Mutating a nanobody against a DUF4274 domain-containing protein

A tryptophan in a loop, flanked by an asparagine and a pair of aspartates, is the most distinctive residue of this site. The target is a DUF4274 domain-containing protein from Erysipelotrichaceae, possibly just one domain of it, and the binder is a 113-residue nanobody. Structures and binding effects alike are computed estimates, presumably sensible but never measured.

Target sequence: MTYEDMQKQIDQYNWDDVFEFVKNLLNEPLCDLALAIKIFYLGDGYGFLINGNSCQNAWNTLMQKLYQDILAGKYKNNHPYEIPLTKVQVYKMKKMNIPPVFYEGYEGD

Starting nanobody: QVQLQESGGGLVQPGGSLRLSCAASGTISSIILLGWYRQAPGKERELVAQIFRHGYAKYAESVEGRFTISRDNVKNTLYLQMNSLKPEDTAMYYCRDLVTNSWGQGTQVTVSS

Co-folded model of the target and the binder:
């Protein structure tokens, strides 16, 4: 599966299989930080970071694992990406001491 | 444990419009991903539209441009605005919490001349 194929499949994905597709994609060798961050925010990662884990469910389990994997450096900066957040959202994340990897983006080398 | 109740179905002529509502009860903060599904007689239940809590929405190709999904997180209500209705939109429409796999009982939409 090419990187471009992974991007297309994320965009076409219907989130109705208890997240099985995105769990598998996140374990693909070519999945980088750009894709991981994209999946995180498409799945309401901002809501996960700001509103916390009020209930235990499959969504919370996915987001918590993805959050920890991103922090642990599982995914590398192989492609440039922008963070899909407003300036107000980024400001709030900074005030909450959210790790910078979630709002910095990557312009490339 | 989300309890879902649909309303707003009915009989409408082709080209007409309907707005479906789905009232959600129970623990509101756990409602992350909601969707509308439909089932015509003799067919499998199919996804019509889904929407995340933060507003990211997706549509089945057959309804894109005609239907609009939206949600009011304060009132715990999911909506489906259906415009330019066609006879093939005739089905029982269901509300679903996709994370908990909870379903409503459905509301009938019938499009006929």
């Amino acid at each position: 599966m090419t990187y471009e194929d992974m991007q297309k499949q994320i965009d076409q994905y219907n989130w109705d299989d208890v997240f099985e597709f995105v769990k598998n994609l996140l374990n693909e060798p070519l999945c980088d930080l750009a894709l991981a961050i994209k999946i995180f925010y498409l799945g309401d990662g901002y809501g996960f970071l700001i509103n916390g884990n009020s209930c235990q469910n499959a969504w919370n389990t996915l987001m918590q694992k993805l959050y920890q994997d991103i922090l642990a450096g599982k995914y590398k900066n192989n492609h440039p990406y922008e963070i899909p957040l407003t300036k107000v959202q980024v400001y709030k994340m900074k005030k909450m001491n959210i790790p910078p990897v979630f709002y910095e983006g990557y312009e490339g080398d | 444990q989300v309890q879902l109740q649909e309303s707003g179905g009915g009989l409408v002529q082709p080209g007409g419009s309907l707005r479906l509502s789905c009232a959600a009860s129970g623990t509101i903060s756990s409602i992350i991903l909601l969707g509308w599904y439909r089932q015509a007689p003799g067919k499998e239940r199919e996804l019509v539209a889904q929407i995340f809590r933060h507003g990211y929405a997706k549509y089945a190709e057959s309804v894109e441009g005609r239907f609009t999904i939206s949600r009011d997180n304060v009132k715990n209500t999911l909506y489906l605005q259906m415009n330019s209705l066609k006879p093939e939109d005739t089905a029982m429409y269901y509300c679903r919490d996709l994370v908990t796999n909870s379903w409503g009982q459905g509301t009938q939409v019938t499009v006929s001349s």

Numbering runs sequentially along each chain and follows no antibody scheme. The binder starts with CDR2 lying across target Trp15 and the stretch from Tyr41 to Asp44, while CDR1 and CDR3 both reach target Trp59. Each candidate is made from the reference, the best design so far, and compared with it.

Candidate 1. Assuming the binder acquires Y56W, the complex is predicted to be much less stable. Tyr56 in CDR2 rests against target Leu42, but with tryptophan there the binder cannot be placed reliably. An indole would ordinarily suit a leucine neighbour, so its extra width may be the difficulty. Tyr56 stays.

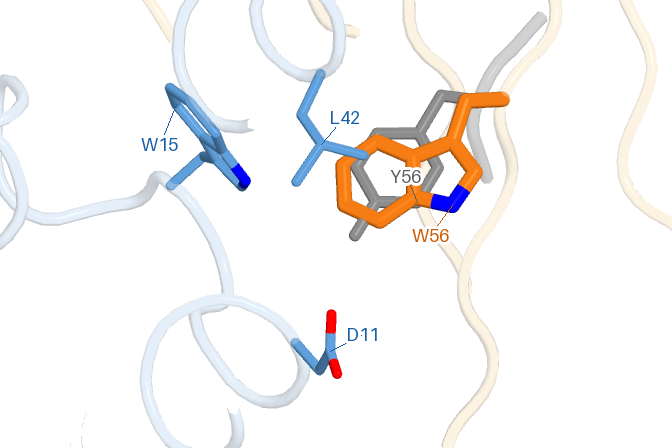
Y56W near target Asp11, Trp15 and Leu42, with the old side chain gray, the new one orange and target residues blue. Each close-up shows one of several predicted models, with close polar atoms joined by dashes; the discussion ignores those that don't recur across predictions.

Candidate 2. Variant S29Y shows a large loss in predicted affinity. Ser29 in CDR1 makes no lasting contact with the target, and the tyrosine variant has no well-defined binding mode. No lost contact explains this, though a large ring could crowd the interface or reshape the loop. The serine is kept.

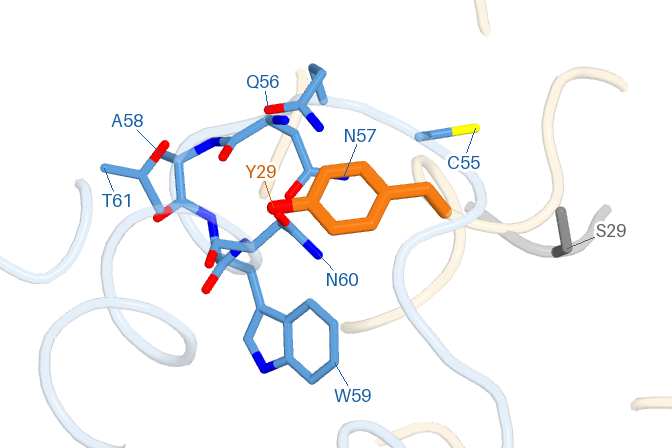
S29Y overlaid on the reference pose, near target Cys55, Asn57 and Trp59.

Candidate 3. Relative to the reference, V99I strengthens the predicted association. Val99 in CDR3 lies against target Asn57 and Trp59, and isoleucine keeps those contacts while also reaching target Phe19. The added carbon seems to fill nonpolar space by the aromatic rings without giving up valine's branching near the backbone. This candidate becomes the reference.

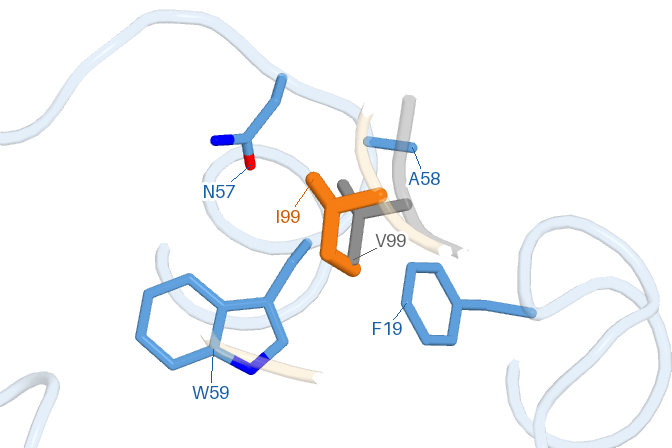
V99I among target Phe19, Asn57 and Trp59.

Candidate 4. With H54Y, the complex is expected to be far less stable. His54 in CDR2 hydrogen-bonds to the backbone of target Tyr41 and Leu42 and leans on Asp44. Tyrosine instead meets target Tyr46, Gly47 and Asn51, hydrogen-bonding to the last. Binder Phe52 also picks up target Asp44, and binder Arg53 picks up Gly47. The longer ring apparently cannot use histidine's niche, and the new contacts do not make up for leaving it. His54 remains.

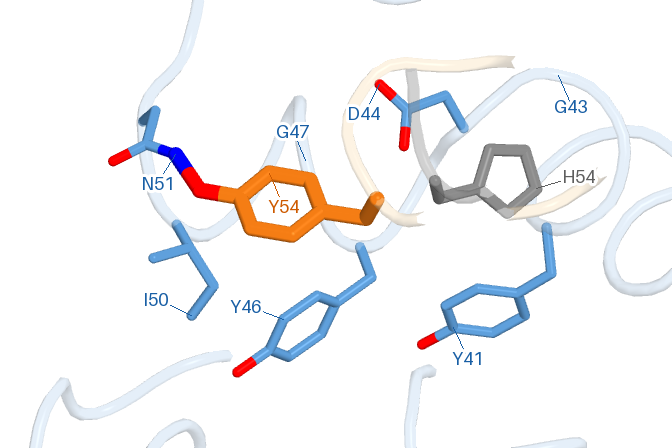
H54Y with target Tyr41, Asp44, Tyr46, Gly47 and Asn51.

Candidate 5. Variant I32V brings a steep fall in computed affinity and is dropped. Ile32 in CDR1 sits against target Trp59, and so does valine, so the contacts alone do not explain the loss. The shorter side chain may fit the indole less snugly.

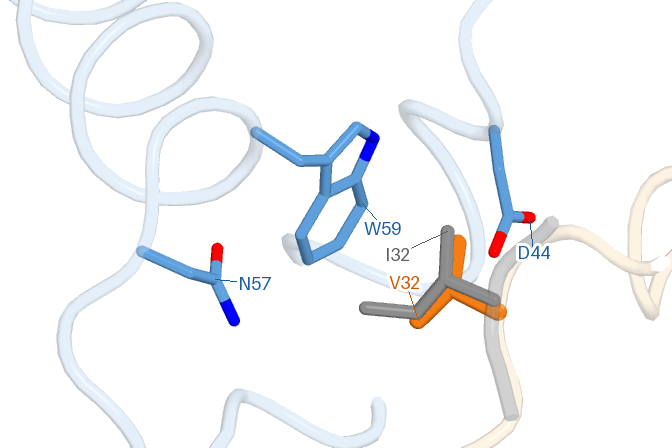
I32V beside target Asp44, Asn57 and Trp59.

Candidate 6. Against the reference, R96Y greatly weakens the modelled association. Arg96 in CDR3 only grazes target Asp16, and the tyrosine variant yields no trustworthy arrangement of the complex. A positive charge near this acidic loop may help even without close contact, or the ring may disturb CDR3 itself. Arg96 is retained.

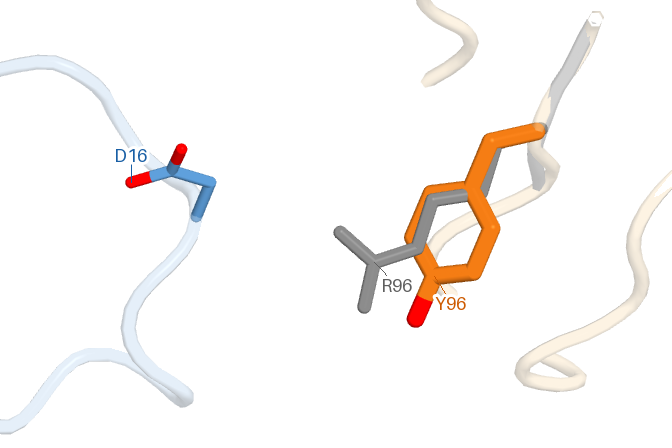
R96Y overlaid on the reference pose, near target Asp16.

Candidate 7. If the binder takes F52S, predicted stability drops sharply. Phe52 in CDR2 covers target Trp15 and Gly43, and with serine the binder finds no convincing position. Glycine leaves a helix surface open for a flat ring to lie on, and a small polar residue probably leaves both that surface and the tryptophan poorly covered. Phe52 stays.

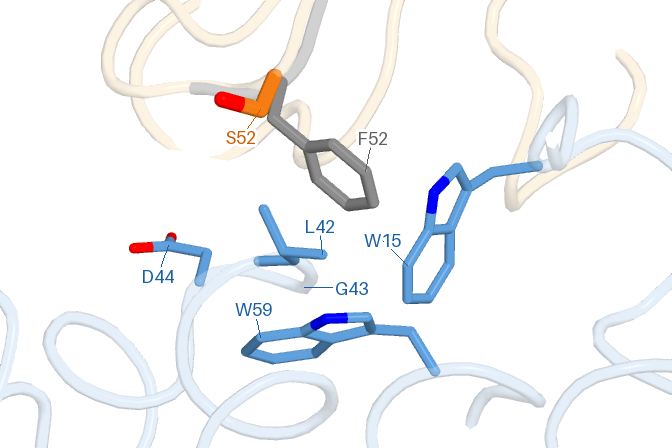
F52S overlaid on the reference pose, with target Trp15, Leu42, Gly43 and Asp44.

Candidate 8. For variant R53Y, the prediction is a large loss of affinity. Arg53 in CDR2 forms a salt bridge with target Asp44, whereas the tyrosine variant cannot be positioned with confidence. A neutral ring lacks both the charge and the shape with which arginine meets a carboxylate, a likely reason for the loss. The reference stands.

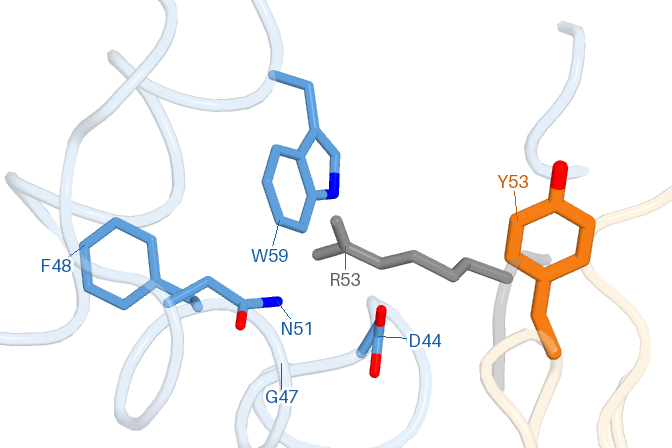
R53Y near target Asp44, Phe48, Asn51 and Trp59.

Candidate 9. Compared with the reference, L33W makes the predicted association much weaker. Leu33 in CDR1 touches target Trp15, and enlarging it leaves the binding mode unresolved. Binder Phe52 already lies against the same tryptophan, so there may be no room for another large ring. The leucine is kept.

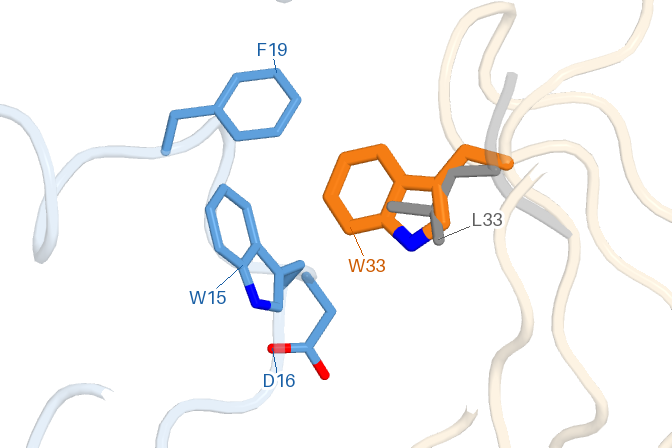
L33W overlaid on the reference pose, with target Trp15, Asp16 and Phe19.

Candidate 10. Given H54D, the modelled complex is far less stable. Histidine's bonds to the backbone of target Tyr41 and Leu42 give way to an uncertain placement of the whole binder. Aspartate is shorter, normally cannot donate a hydrogen bond to a backbone carbonyl, and would put negative charge beside target Asp44. Any of these could contribute, and the mutation is set aside.

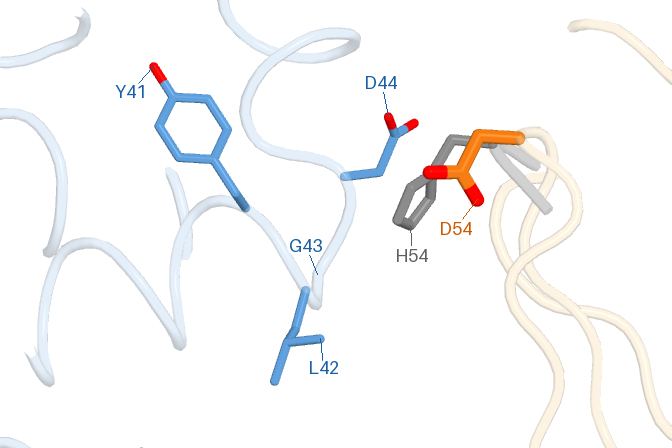
H54D overlaid on the reference pose, beside target Tyr41, Leu42, Gly43 and Asp44.

Candidate 11. Variant Y56W, now in the Ile99 background, again suffers a large loss in predicted affinity. In this reference, binder Tyr56 touches target Trp15 as well as Leu42, while the tryptophan variant still has no dependable placement. The repeat supports the idea that this space is too tight for an indole. Tyr56 is retained.

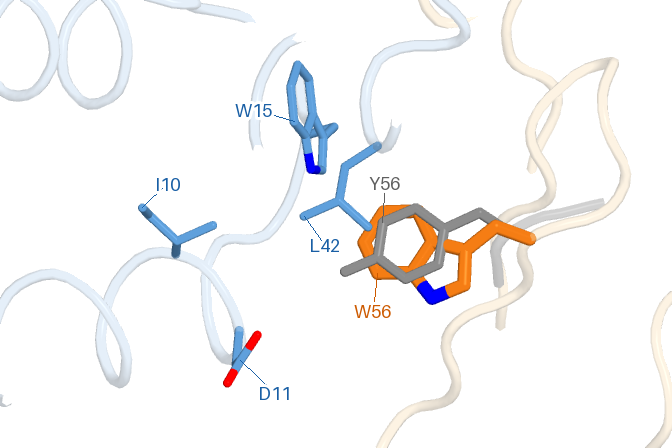
Y56W among target Ile10, Asp11, Trp15 and Leu42.

Candidate 12. Relative to the reference, F52H markedly weakens the computed association and is not kept. Phenylalanine lies over target Trp15 and Gly43, but histidine gives no clear bound arrangement. Histidine and serine are both smaller and more polar than phenylalanine, which suggests that this patch needs a broad nonpolar face and that aromatic character alone is insufficient.

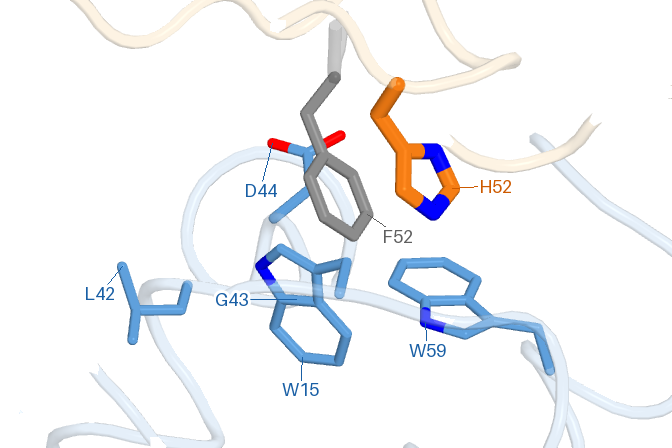
F52H near target Trp15, Leu42, Gly43 and Asp44.

Candidate 13. Should the binder carry R53H, the complex is expected to lose much of its stability. Arginine pairs with target Asp44, while the histidine variant settles into no reliable position. Histidine is shorter and mostly uncharged at neutral pH, so it is probably a poor partner for that carboxylate. Arg53 remains.

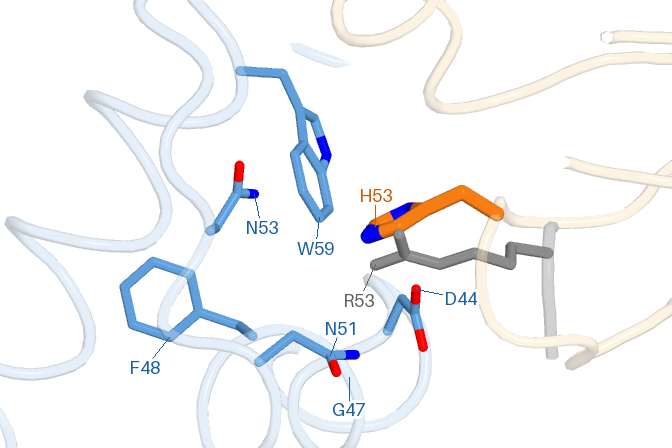
R53H with target Asp44, Phe48, Asn51 and Trp59.

Candidate 14. Variant L98I gains predicted affinity. This CDR3 residue rests against target Asp16 both before and after, so no new contact accounts for the gain. Isoleucine has the same atoms as leucine but branches closer to the backbone, which might steady the loop or improve the local fit. The candidate, carrying Ile98 and Ile99, becomes the reference.

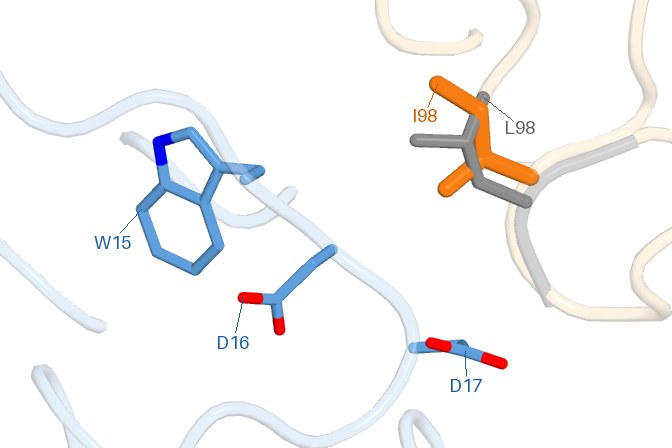
L98I beside target Trp15, Asp16 and Asp17.

Candidate 15. Set against the new reference, K58G severely weakens the predicted association. Lys58 in CDR2 hydrogen-bonds to the backbone of target Asp11 and Tyr13 and lies along Tyr13 and Asn14, while glycine keeps no regular contact. Elsewhere, binder Tyr37 gains a hydrogen bond and binder Arg96 a salt bridge, both with target Asp16. These evidently do not replace the lysine, whose charged tip may suit the free carbonyls at the end of a target helix. Lys58 stays.

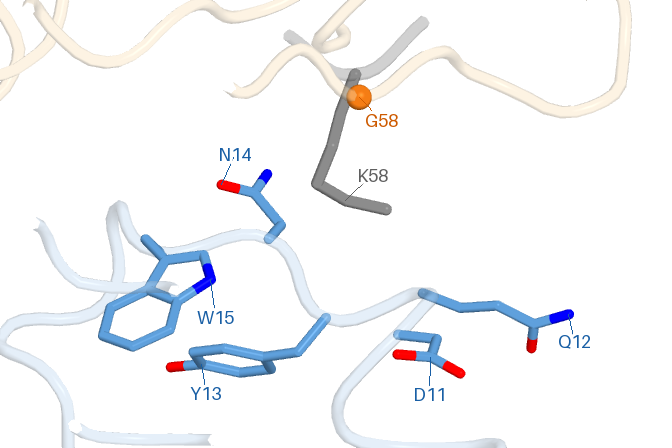
K58G with target Asp11, Gln12, Tyr13 and Asn14.

Candidate 16. Assuming this reference acquires H54Y, the complex is once more predicted to be much less stable. Tyrosine again trades the backbone bonds to target Tyr41 and Leu42 for contact with Tyr46, Gly47 and Asn51, including a hydrogen bond to Asn51. Binder Phe52 reaches target Asp44, and binder Arg53 now bonds to the backbone of target Gly47. The same shift in both backgrounds suggests a poor fit for the larger ring, and His54 is kept.

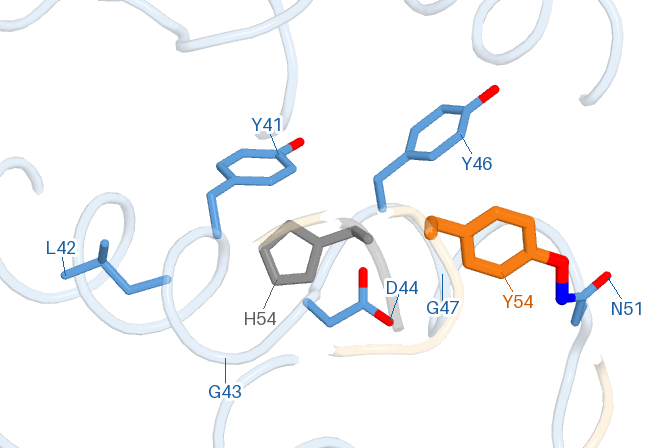
H54Y near target Tyr41, Leu42, Tyr46, Gly47 and Asn51.

Candidate 17. Variant I32L incurs a large loss in modelled affinity. Leucine still touches target Trp59 from CDR1, but binder Ile99 loses its own contact with that ring. Since neither valine nor leucine substitutes well, isoleucine's particular shape seems to matter, perhaps because it lets CDR1 and CDR3 share the tryptophan closely. Ile32 remains.

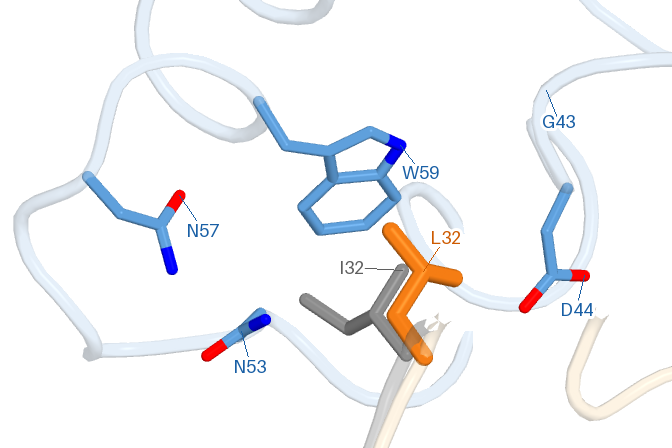
I32L beside target Asp44, Asn57 and Trp59.

Candidate 18. Relative to the reference, R53K leaves the predicted association far weaker and is discarded. Lysine keeps the charge, yet forms neither the salt bridge to target Asp44 nor any other persistent contact. Binder Gln50 stops resting against target Asn14 and moves its backbone hydrogen bond from Trp15 to Asn14. Binder His54 loses its bond to target Tyr41, while binder Phe52 gains contact with target Asp44. Together with the tyrosine and histidine results, this suggests that arginine's reach and flat guanidinium group help seat CDR2 as a whole.

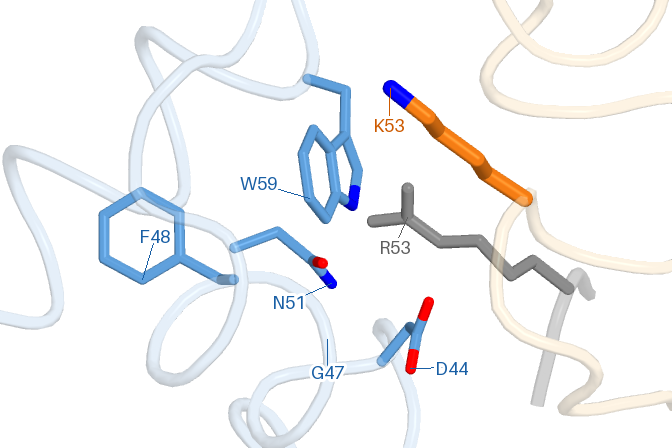
R53K near target Asp44, Gly47, Phe48 and Trp59.

Candidate 19. With H54Q, the complex is expected to be less stable, though the loss is smaller than with tyrosine or aspartate. Glutamine preserves the hydrogen bonds to the backbone of target Tyr41 and Leu42 and the contact with Asp44, which may be why it costs less. The contacts do not explain the remaining gap, although histidine's rigid ring may hold the geometry better than a flexible amide. His54 stays.

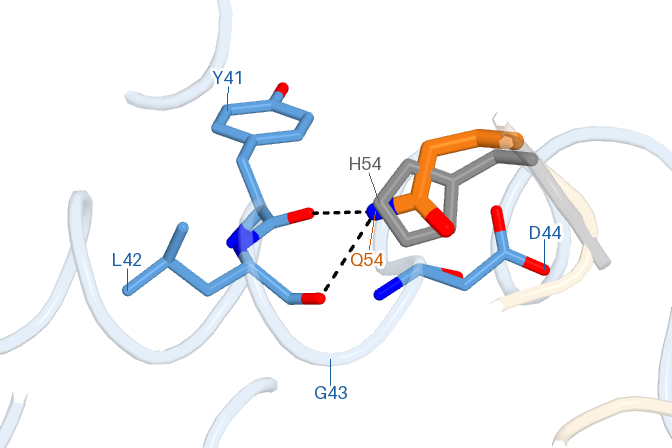
H54Q with target Tyr41, Leu42, Gly43 and Asp44.

The best design overall is candidate 14, which carries V99I and L98I. It is predicted to bind far better than the starting nanobody, with moderate confidence in the modelled interface.

Final nanobody: QVQLQESGGGLVQPGGSLRLSCAASGTISSIILLGWYRQAPGKERELVAQIFRHGYAKYAESVEGRFTISRDNVKNTLYLQMNSLKPEDTAMYYCRDIITNSWGQGTQVTVSS

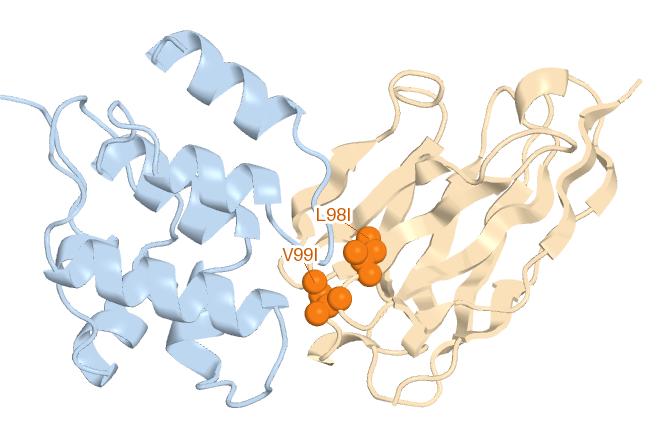
The final complex, with the target pale blue, the binder pale orange and the side chains changed by L98I and V99I as orange spheres.

Against this target, the predictions favor a CDR2 that combines close nonpolar fit with well-placed polar groups. Binder Phe52 supplies a broad nonpolar ring over target Trp15 and Gly43, with binder Leu33 also against Trp15 and Tyr56 against target Leu42. Binder Arg53 provides the guanidinium for target Asp44, His54 a compact hydrogen-bonding ring for the backbone of target Tyr41 and Leu42, and Lys58 a long charged side chain for the backbone of target Asp11 and Tyr13. Binder Leu47 and Gln50 meet the target loop around Asn14, but neither has been varied.

In the other loops, the predictions favor isoleucine: at binder position 32 against target Trp59, at 99 between target Phe19, Asn57 and Trp59, and at 98 beside target Asp16. They argue against bulky new rings at binder positions 29, 33, 54, 56 and 96, smaller polar residues at 52, an acid at 54, and removing the side chain at 58. Even close substitutes, such as lysine at 53, glutamine at 54, or valine and leucine at 32, are expected to cost affinity.